Reading an interface one edit at a time: a nanobody against a ThiS family protein

The target was a ThiS family protein from Planctomycetaceae, and the sequence used may be only one domain of it. ThiS itself is a small sulfur-carrier protein of thiamin synthesis. Every structure and every binding outcome described here was computed; none of it was measured, and it should not be read as experimental fact.

Target sequence: MPRVFIPPHVRRLVDGQKQIEVEGSTVEKLVSNLDAQYPGVREVLCLDGALKPGLAVAVDGSMSNRGLHQSVKQESEVHFLPAVGGG

The binder was a nanobody, a single antibody domain that usually meets its target through three loops, CDR1, CDR2 and CDR3. Residues were numbered sequentially along each chain, not by an antibody scheme.

Starting design: QVQLQESGGGVVGPGGSLRLACAFSGRISDEAVFAWFRQTPGEERDFVAAIISAFGTTSYGDFVEGRFTITRDNAKNTVNLQMNFLKPEDTADYYCAAVNYDDSYDYYAYWGQGTQVTVSS

Structure prediction before any mutation:
């Protein structure tokens, strides 16, 4: 299963866990399945069907602008990071 | 308060290497995220690399293609970016940035002043 690394501001919602194995083939699916197990996680990570402004995701050490649509493999490691502010 | 200062920029030929350093001072948690960004005039900043202190893990922008390595040196209080196989497209101002554990986690709160990297043919 993919391993999701929990950012500090989400840990209270997941019983203090720093990382959780979650099924899913996209980041969106991982967030949905995590929220199903720990209600409230989607609201903290997402807004209006996308990652919250200012939040980015990296899969297997690679960050892209695909966000929730980024593909995830069976043993992928997923991290949430602050994005660049402003432009 | 956290202060960041970049160094190590310069001019190098294509295929060359540079090592950037980001000296940090102030109150830094073990959970801090440090990152490098780059910017060319008239464009938005591009994510280059991050080191996530809580997990000891690293992430890179797609354009890095395995050429750069971010490390943290706790003895020197620096976050370093080793850049190898440099291309003209890597020419930019490089910025160090940080967020602490107790800050808002939706943007980098602390930024350095930048260091210029020029890759000229």
């Amino acid at each position: 299963m993919p391993r999701v690394f929990i950012p500090p501001h989400v840990r209270r919602l997941v019983d203090g866990q720093k990382q959780i194995e979650v099924e899913g083939s996209t980041v969106e699916k991982l967030v949905s399945n995590l929220d199903a197990q720990y209600p409230g996680v989607r609201e903290v990570l997402c807004l209006d069907g996308a990652l919250k402004p200012g939040l980015a995701v990296a899969v297997d050490g690679s960050m892209s602008n695909r966000g929730l649509h980024q593909s995830v493999k069976q043993e992928s490691e997923v991290h949430f990071l602050p994005a660049v502010g402003g432009g | 308060q956290v202060q960041l200062q970049e160094s190590g920029g310069g001019v190098v030929g294509p295929g060359g290497s540079l090592r950037l350093a980001c000296a940090f001072s102030g109150r830094i948690s073990d959970e801090a995220v440090f990152a490098w960004f780059r910017q060319t005039p008239g464009e938005e900043r591009d994510f280059v690399a991050a080191i996530i202190s809580a997990f000891g893990t690293t992430s890179y922008g797609d354009f890095v293609e395995g050429r750069f390595t971010i490390t943290r040196d706790n003895a020197k209080n620096t976050v370093n970016l080793q850049m190898n196989f440099l291309k003209p497209e890597d020419t930019a101002d490089y910025y160090c940035a940080a967020v602490n554990y107790d800050d808002s986690y939706d943007y980098y709160a602390y930024w350095g002043q930048g260091t210029q990297v020029t890759v000229s043919s």

In the starting model, all three loops and part of the framework touched the target. From CDR1, the binder's Glu31 made salt bridges with the target's Arg11 and Lys18. From CDR2, Phe55 lay against the target's Phe5, Lys18 and His79; Ile52 and Thr57 also met His79, Thr57 with a hydrogen bond as well; and Ser59 rested on Gly61. From CDR3, Val99, Tyr101, Tyr105 and Tyr108 covered a proline-rich patch, chiefly Pro7, Pro8 and Pro82 of the target. Framework residues Phe37, Phe47, Tyr60 and Asp62 filled in around Val84 and the Gly61 to Met63 loop. Each round below changed one or two binder residues in the best design so far, called the incumbent.

The first round tried p.Tyr108Met in CDR3. Tyr108 had packed against the target's Pro82 and Ala83, and its side chain had hydrogen-bonded to the backbone of Pro82. The edit was predicted to make binding weaker, so the starting design remained the incumbent. The modelled binder shifted on the target, and Met108 held no lasting contact. Methionine is greasy but has neither an aromatic ring nor a hydroxyl, so it probably could not replace what tyrosine did there.

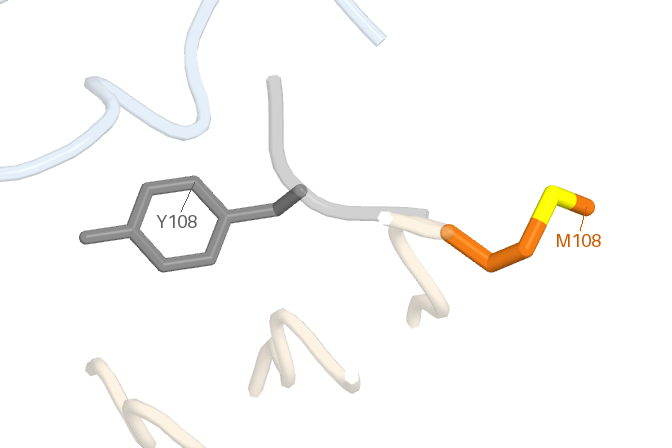
Close-up of p.Tyr108Met, the old binder laid onto the new pose, with the old side chain gray and the new one orange; target residues would be blue, but none is close enough to be drawn. Only one of the repeated predictions is pictured each time, with dashes for its possible hydrogen bonds; the text goes by what most predictions agree on, which may be fewer bonds.

The second round moved to CDR2 with p.Phe55Leu. Phe55 had packed on the target's Phe5, Lys18 and His79. The predicted outcome was a loss of affinity, and the incumbent stayed. Leu55 still met Phe5 but no longer reached Lys18 or His79, and the neighbouring Thr57 lost its hydrogen bond to His79. The likely reason is size: leucine is smaller than phenylalanine and has no flat ring to spread over several neighbours.

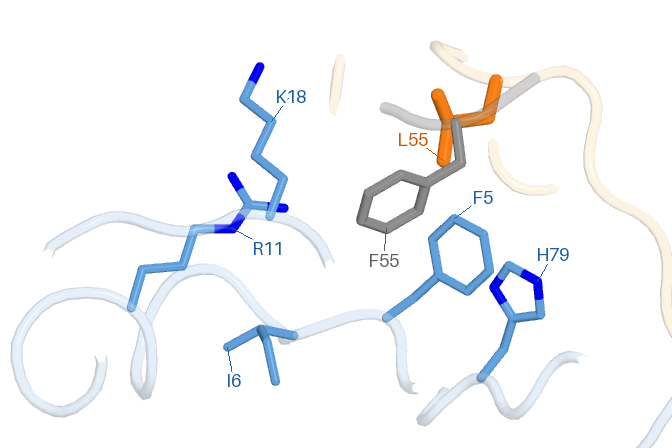
Close-up of p.Phe55Leu, with target residues Phe5, Ile6, Arg11, Lys18 and His79.

The third round kept a ring at the same place: p.Phe55Tyr, again replacing the residue that touched Phe5, Lys18 and His79. For this variant the predicted affinity declined, and the incumbent was unchanged. Tyr55 kept Phe5 and gained a hydrogen bond to the target's Arg11, but its packing on Lys18 and His79 was gone. The new polar contact apparently did not repay the lost packing.

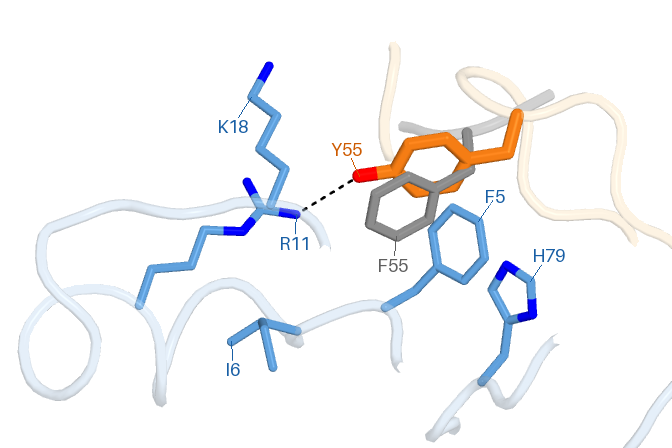
Close-up of p.Phe55Tyr, with target residues Phe5, Ile6, Arg11, Lys18 and His79.

The fourth round tried p.Glu31Asp in CDR1, where Glu31 had bridged to both Arg11 and Lys18. Here the edit kept predicted binding about steady, and the incumbent was retained. The shorter Asp31 held its salt bridge with Arg11, lost the one with Lys18, and came to rest against the target's Pro8. Both side chains carry a negative charge, which may be why the exchange cost so little.

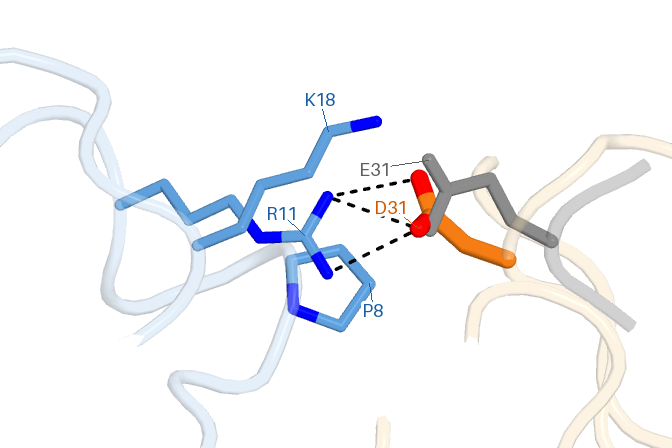
Close-up of p.Glu31Asp, with target residues Pro8, Arg11 and Lys18.

The fifth round made two CDR3 edits together, p.Asp106His/p.Tyr108Trp. Asp106 had made only slight contact with the target's Pro53, Gly54, Leu55 and Pro82, while Tyr108 held Pro82 and Ala83 as before. Under the pair, binding to the target was predicted to be roughly preserved, and the incumbent stayed. His106 remained at the edge of the interface. Trp108 kept its hydrogen bond to the backbone of Pro82 and its packing there, but lost Ala83. Elsewhere, Tyr105 gained packing on Leu55 and Phe80, which may have offset that loss. The two edits cannot be judged separately from this round.

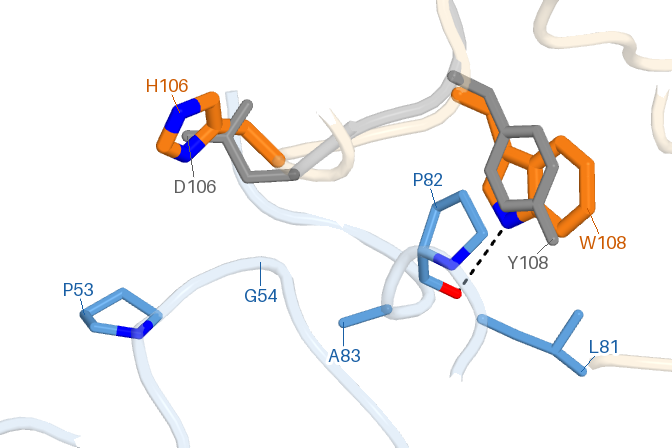
Close-up of p.Asp106His/p.Tyr108Trp, with target residues Pro53, Gly54, Leu81, Pro82 and Ala83.

The sixth round combined p.Ala50Tyr with p.Tyr108Pro. Ala50, in CDR2, had only grazed the target's Leu81; Tyr108 was the same residue that gripped Pro82 and Ala83. The predicted change in binding was a large decrease, and the incumbent was kept. The model did not settle on a trustworthy placement, so there are no new contacts to interpret. A bulky tyrosine in place of a tiny alanine and the loss of tyrosine's ring at 108 could each have hurt, and nothing here separates them.

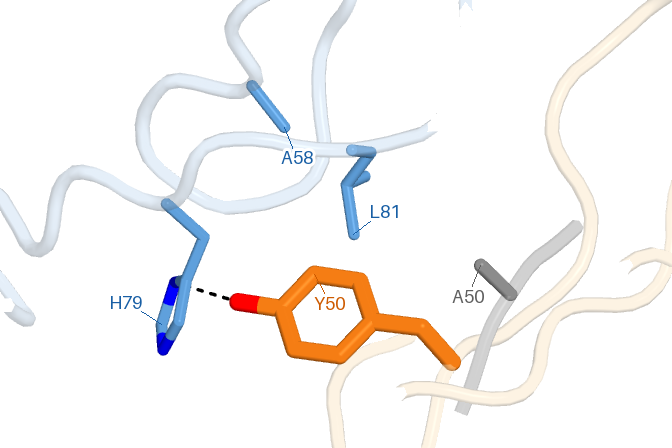
Close-up of p.Ala50Tyr/p.Tyr108Pro, with target residues Ala58, His79 and Leu81.

The seventh round changed two neighbours in CDR3, p.Asp106Ser/p.Tyr107Phe. Asp106 had touched its surroundings only lightly, and Tyr107 had brushed Pro82. Together the edits were predicted to make binding stronger, and this double variant became the new incumbent. Ser106 now packed on the target's Gly54. Phe107 packed on Pro53, Gly54 and Gly85, and its backbone hydrogen-bonded with that of Gly54. Binder residues Val33 and Trp111 also gained contacts, with Pro82 and Val84, although Glu31 lost Lys18 and Phe55 lost His79. A less polar ring and a small, uncharged neighbour plausibly suit this glycine-rich surface, but the credit belongs to the pair.

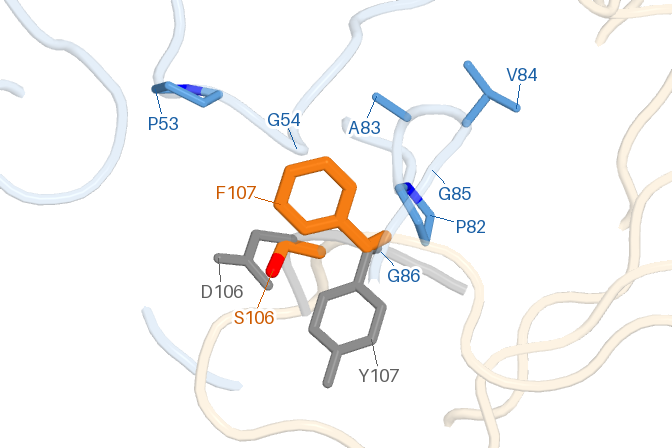
Close-up of p.Asp106Ser/p.Tyr107Phe, with target residues Pro53, Gly54, Pro82, Ala83, Val84, Gly85 and Gly86.

The eighth round tested p.Tyr108Trp alone on the new incumbent. There Tyr108 packed on Pro82 and Ala83, its side chain bonded to the backbone of Pro82, and its own backbone bonded with that of Ala83. The recorded prediction was a large loss of affinity, so the incumbent held. Trp108 kept both its contacts with Pro82 but neither of those with Ala83, and Phe107 lost its backbone bond with Gly54. The larger tryptophan may have fitted poorly in this snugger arrangement. The same residue had come through the fifth round without loss, but alongside His106 and in a different background.

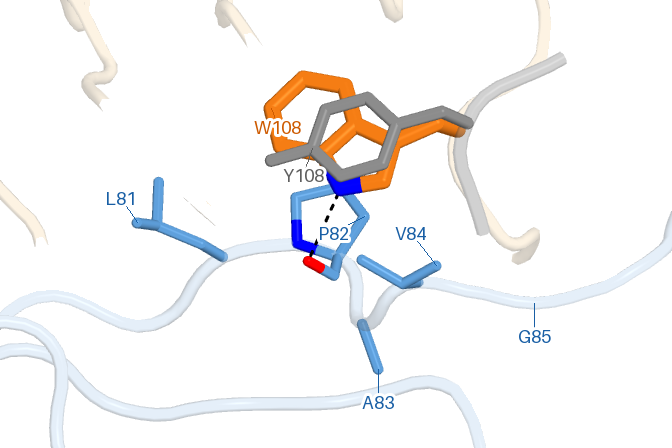
Close-up of p.Tyr108Trp, with target residues Leu81, Pro82, Ala83, Val84 and Gly85.

The ninth round tried p.Tyr101Trp in CDR3. In the incumbent, Tyr101 had no lasting contact with the target. For the variant, predicted affinity improved, and it became the new incumbent. Trp101 packed on the target's Pro7, Pro8, Leu55, Phe80, Leu81 and Pro82. Tyr105 gave up Pro7 and Pro8 and moved onto Val44. A large aromatic ring is well suited to a patch of prolines and greasy side chains, which probably accounts for much of the gain.

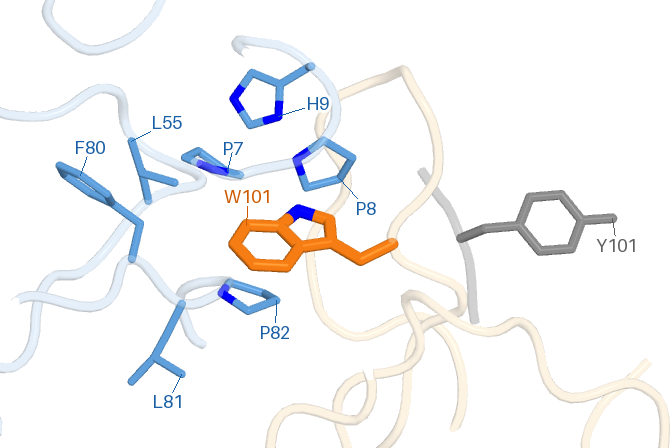
Close-up of p.Tyr101Trp, with target residues Pro7, Pro8, His9, Leu55, Phe80, Leu81 and Pro82.

The tenth round returned to CDR2 with p.Phe55Ile. Phe55 then packed on Phe5 and Lys18. Here the edit lowered predicted binding by a large margin, and the incumbent stood. Ile55 met Phe5 alone, and contacts made by Asp62 with Met63 and by Tyr105 with Val44 also disappeared. As with leucine, a smaller side chain without a ring seems to have covered too little.

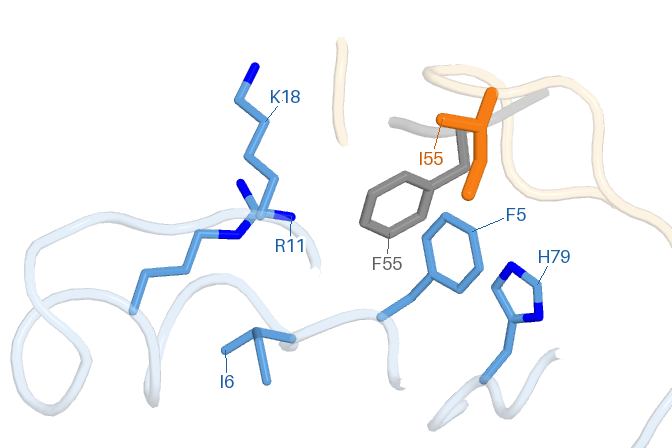
Close-up of p.Phe55Ile, with target residues Phe5, Ile6, Arg11, Lys18 and His79.

The eleventh round tried p.Ser59Val, near the end of CDR2. Ser59 had packed on the target's Gly61. Binding to the target was predicted to be improved, and the variant became the new incumbent. Val59 left Gly61 and packed on Ala58 and Leu81. Phe47 also reached Leu81, and Phe55 recovered His79. Exchanging a small polar side chain for a greasy one next to alanine and leucine is a sensible explanation.

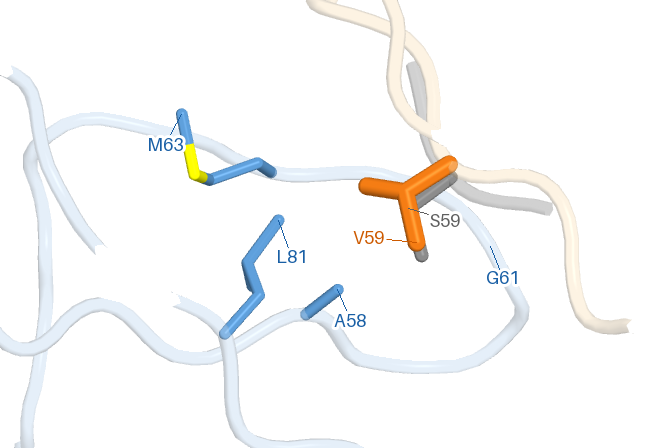
Close-up of p.Ser59Val, with target residues Ala58, Gly61, Met63 and Leu81.

The twelfth round paired p.Glu31Asn with p.Phe55Gln. Glu31 had packed on Pro8 and bridged to Arg11; Phe55 had packed on Phe5, Lys18 and His79. The predicted change in binding was a decrease, and the incumbent remained. Asn31 kept Pro8 but, being uncharged, could not keep the salt bridge. Gln55 kept only Phe5. Lost charge and lost aromatic packing are both plausible causes, and their shares are unknown.

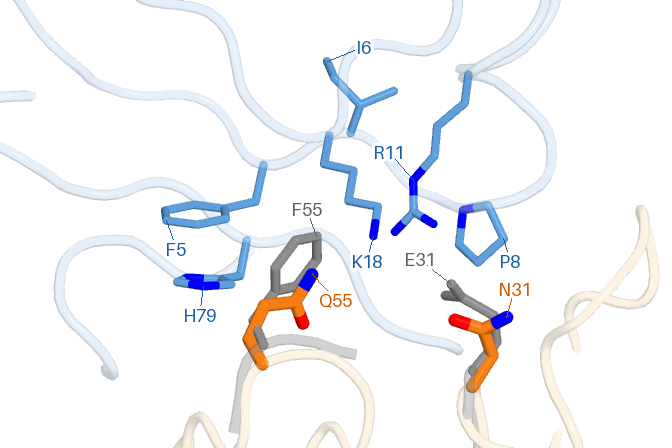
Close-up of p.Glu31Asn/p.Phe55Gln, with target residues Phe5, Ile6, Pro8, Arg11, Lys18 and His79.

The thirteenth round repeated p.Phe55Ile on the newer incumbent, where Phe55 touched Phe5, Lys18 and His79. The edit was again predicted to make binding weaker, and the incumbent was kept. Ile55 once more held only Phe5, and Ile52 lost its packing on Leu81. The smaller, ringless side chain remains the likeliest reason.

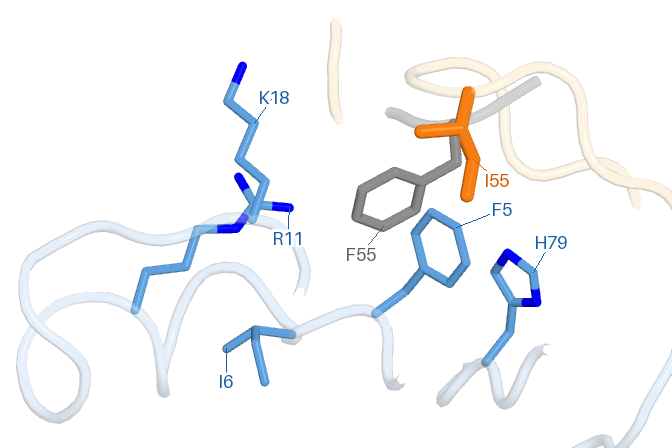
Close-up of p.Phe55Ile on the newer incumbent, with target residues Phe5, Ile6, Arg11, Lys18 and His79.

The fourteenth round tried p.Tyr105Leu in CDR3, where Tyr105 had by then only a faint contact with the target's His9. The predicted outcome was essentially no change in affinity, and the incumbent stayed. Leu105 made no lasting contact. With so little resting on this side chain, there was probably little to lose.

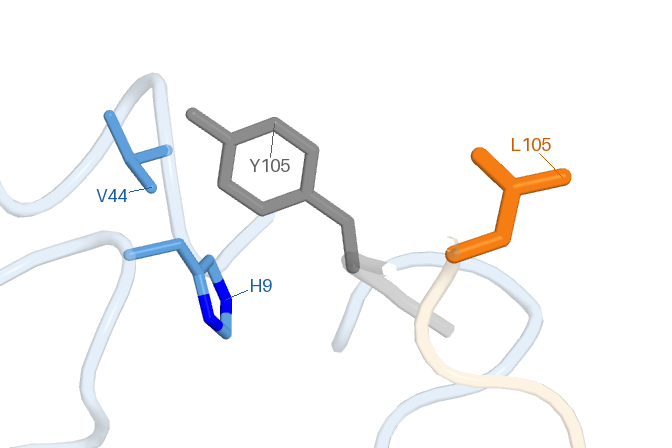
Close-up of p.Tyr105Leu, with target residues His9 and Val44.

The fifteenth round tried p.Tyr108Arg, replacing the tyrosine that packed on Pro82 and Ala83 and bonded to the backbone of Pro82. Predicted affinity declined for this variant, and the incumbent held. Arg108 found no lasting contact. Phe47, Ile52 and Val59 all lost Leu81, while a few new contacts formed elsewhere. A charged, flexible chain is likely a poor substitute for an aromatic ring against proline and alanine.

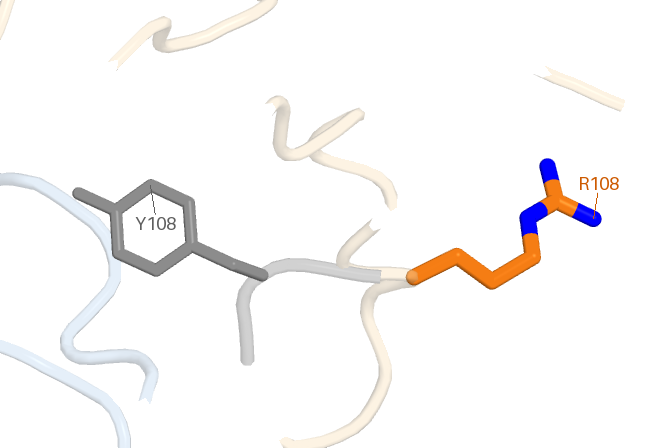
Close-up of p.Tyr108Arg, the old binder laid onto the new pose, with no target residue close enough to be drawn.

The sixteenth round tried p.Phe55Arg, at the position that packed on Phe5, Lys18 and His79. Here the edit lowered predicted binding by a large margin, leaving the incumbent in place. Arg55 kept none of those contacts, and Glu31, Val33 and Ile52 each lost one of their own. Placing a positive charge near the target's Lys18 and Arg11 probably added repulsion to the loss of the ring.

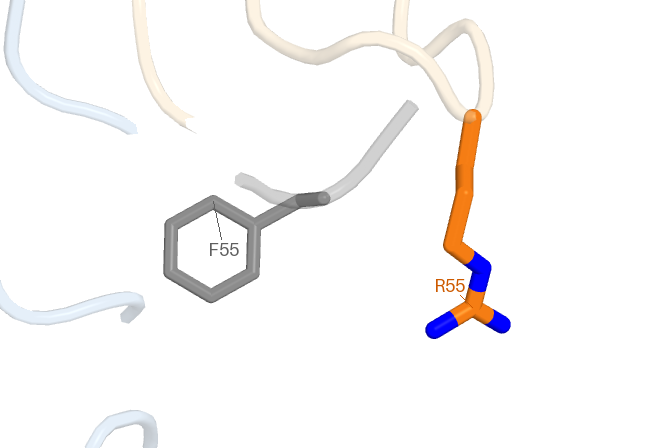
Close-up of p.Phe55Arg, the old binder laid onto the new pose, with no target residue close enough to be drawn.

The seventeenth round combined p.Tyr105Val with p.Tyr108Arg. Tyr105 had only its faint touch on His9, and Tyr108 its firm hold on Pro82 and Ala83. Binding was predicted to be impaired, and the incumbent stayed. Neither new side chain made a lasting contact, and Phe55 lost Lys18. Since p.Tyr108Arg had also been unfavorable alone, it may explain much of the decline, though the valine's share was not isolated.

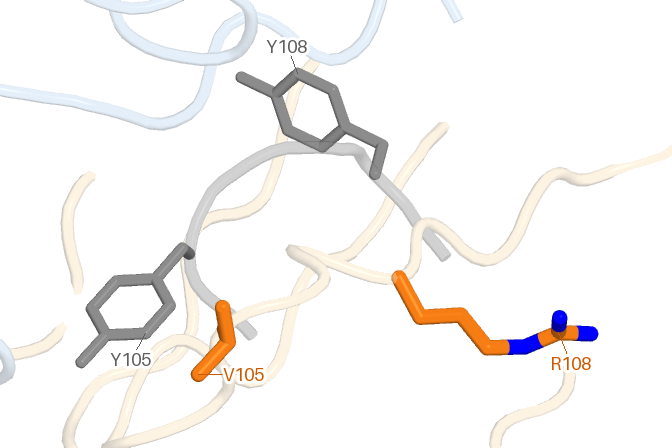
Close-up of p.Tyr105Val/p.Tyr108Arg, the old binder laid onto the new pose, with no target residue close enough to be drawn.

The eighteenth round tried p.Thr57Ala in CDR2, where Thr57 packed on His79 and hydrogen-bonded to it. The predicted change in binding was close to none, and the incumbent was not replaced. Ala57 lost the hydrogen bond but kept its packing on His79, and Tyr108 gained contact with Val84. The retained packing may have been enough.

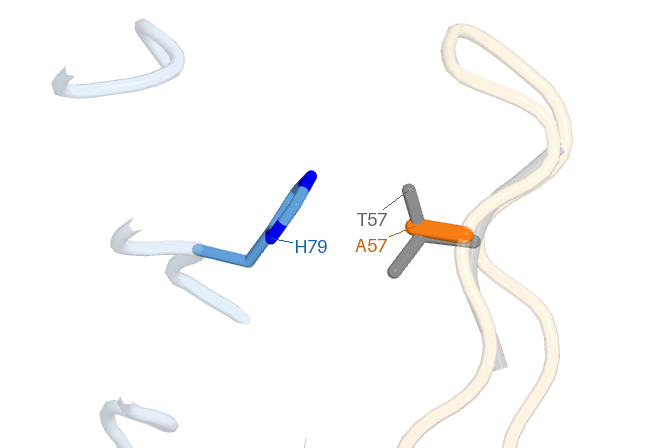
Close-up of p.Thr57Ala, with target residue His79.

The best design overall was therefore the incumbent set in the eleventh round, carrying p.Ser59Val/p.Tyr101Trp/p.Asp106Ser/p.Tyr107Phe. Its predicted binding was far better than that of the starting design.

Final design: QVQLQESGGGVVGPGGSLRLACAFSGRISDEAVFAWFRQTPGEERDFVAAIISAFGTTVYGDFVEGRFTITRDNAKNTVNLQMNFLKPEDTADYYCAAVNWDDSYSFYAYWGQGTQVTVSS

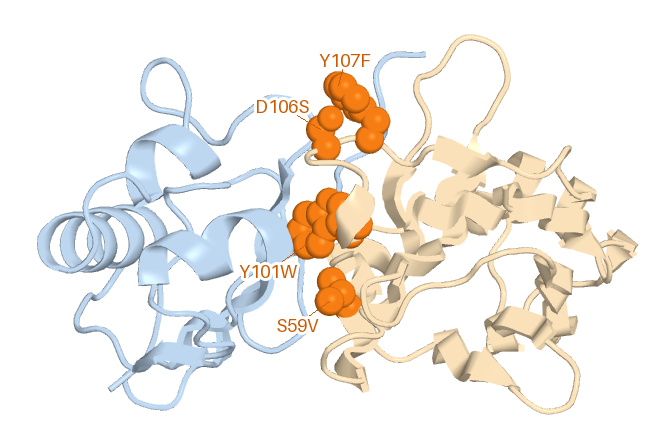
The whole final complex, target pale blue and binder pale orange, with the side chains that differ from the start shown as orange spheres.

Taken together, the predictions favor a binder that covers this target's greasy, proline-rich surface with well-placed rings. Position 101 favors tryptophan, which spans Pro7, Pro8, Leu55 and the Phe80 to Pro82 strand. Position 55 favors phenylalanine itself: leucine, isoleucine, tyrosine and arginine all fell short, as did glutamine when paired with a change at 31. Position 108 favors tyrosine, which combines packing on Pro82 and Ala83 with a hydrogen bond to the backbone of Pro82. Methionine and arginine were unfavorable there, and tryptophan was tolerated only beside His106 in the starting background.

Position 59 favors a small greasy side chain such as valine against Ala58 and Leu81. Serine at 106 with phenylalanine at 107 suits the Gly54 and Gly85 region, though only the pair was tested. At position 31, a negative charge facing Arg11 looks useful, and aspartate served about as well as glutamate; the cost of losing the charge was never isolated. Positions 105 and 57 appear forgiving, since leucine and alanine there changed little. What to avoid, on these predictions, is a positive charge at 55 or 108, or a small, ringless side chain at 55.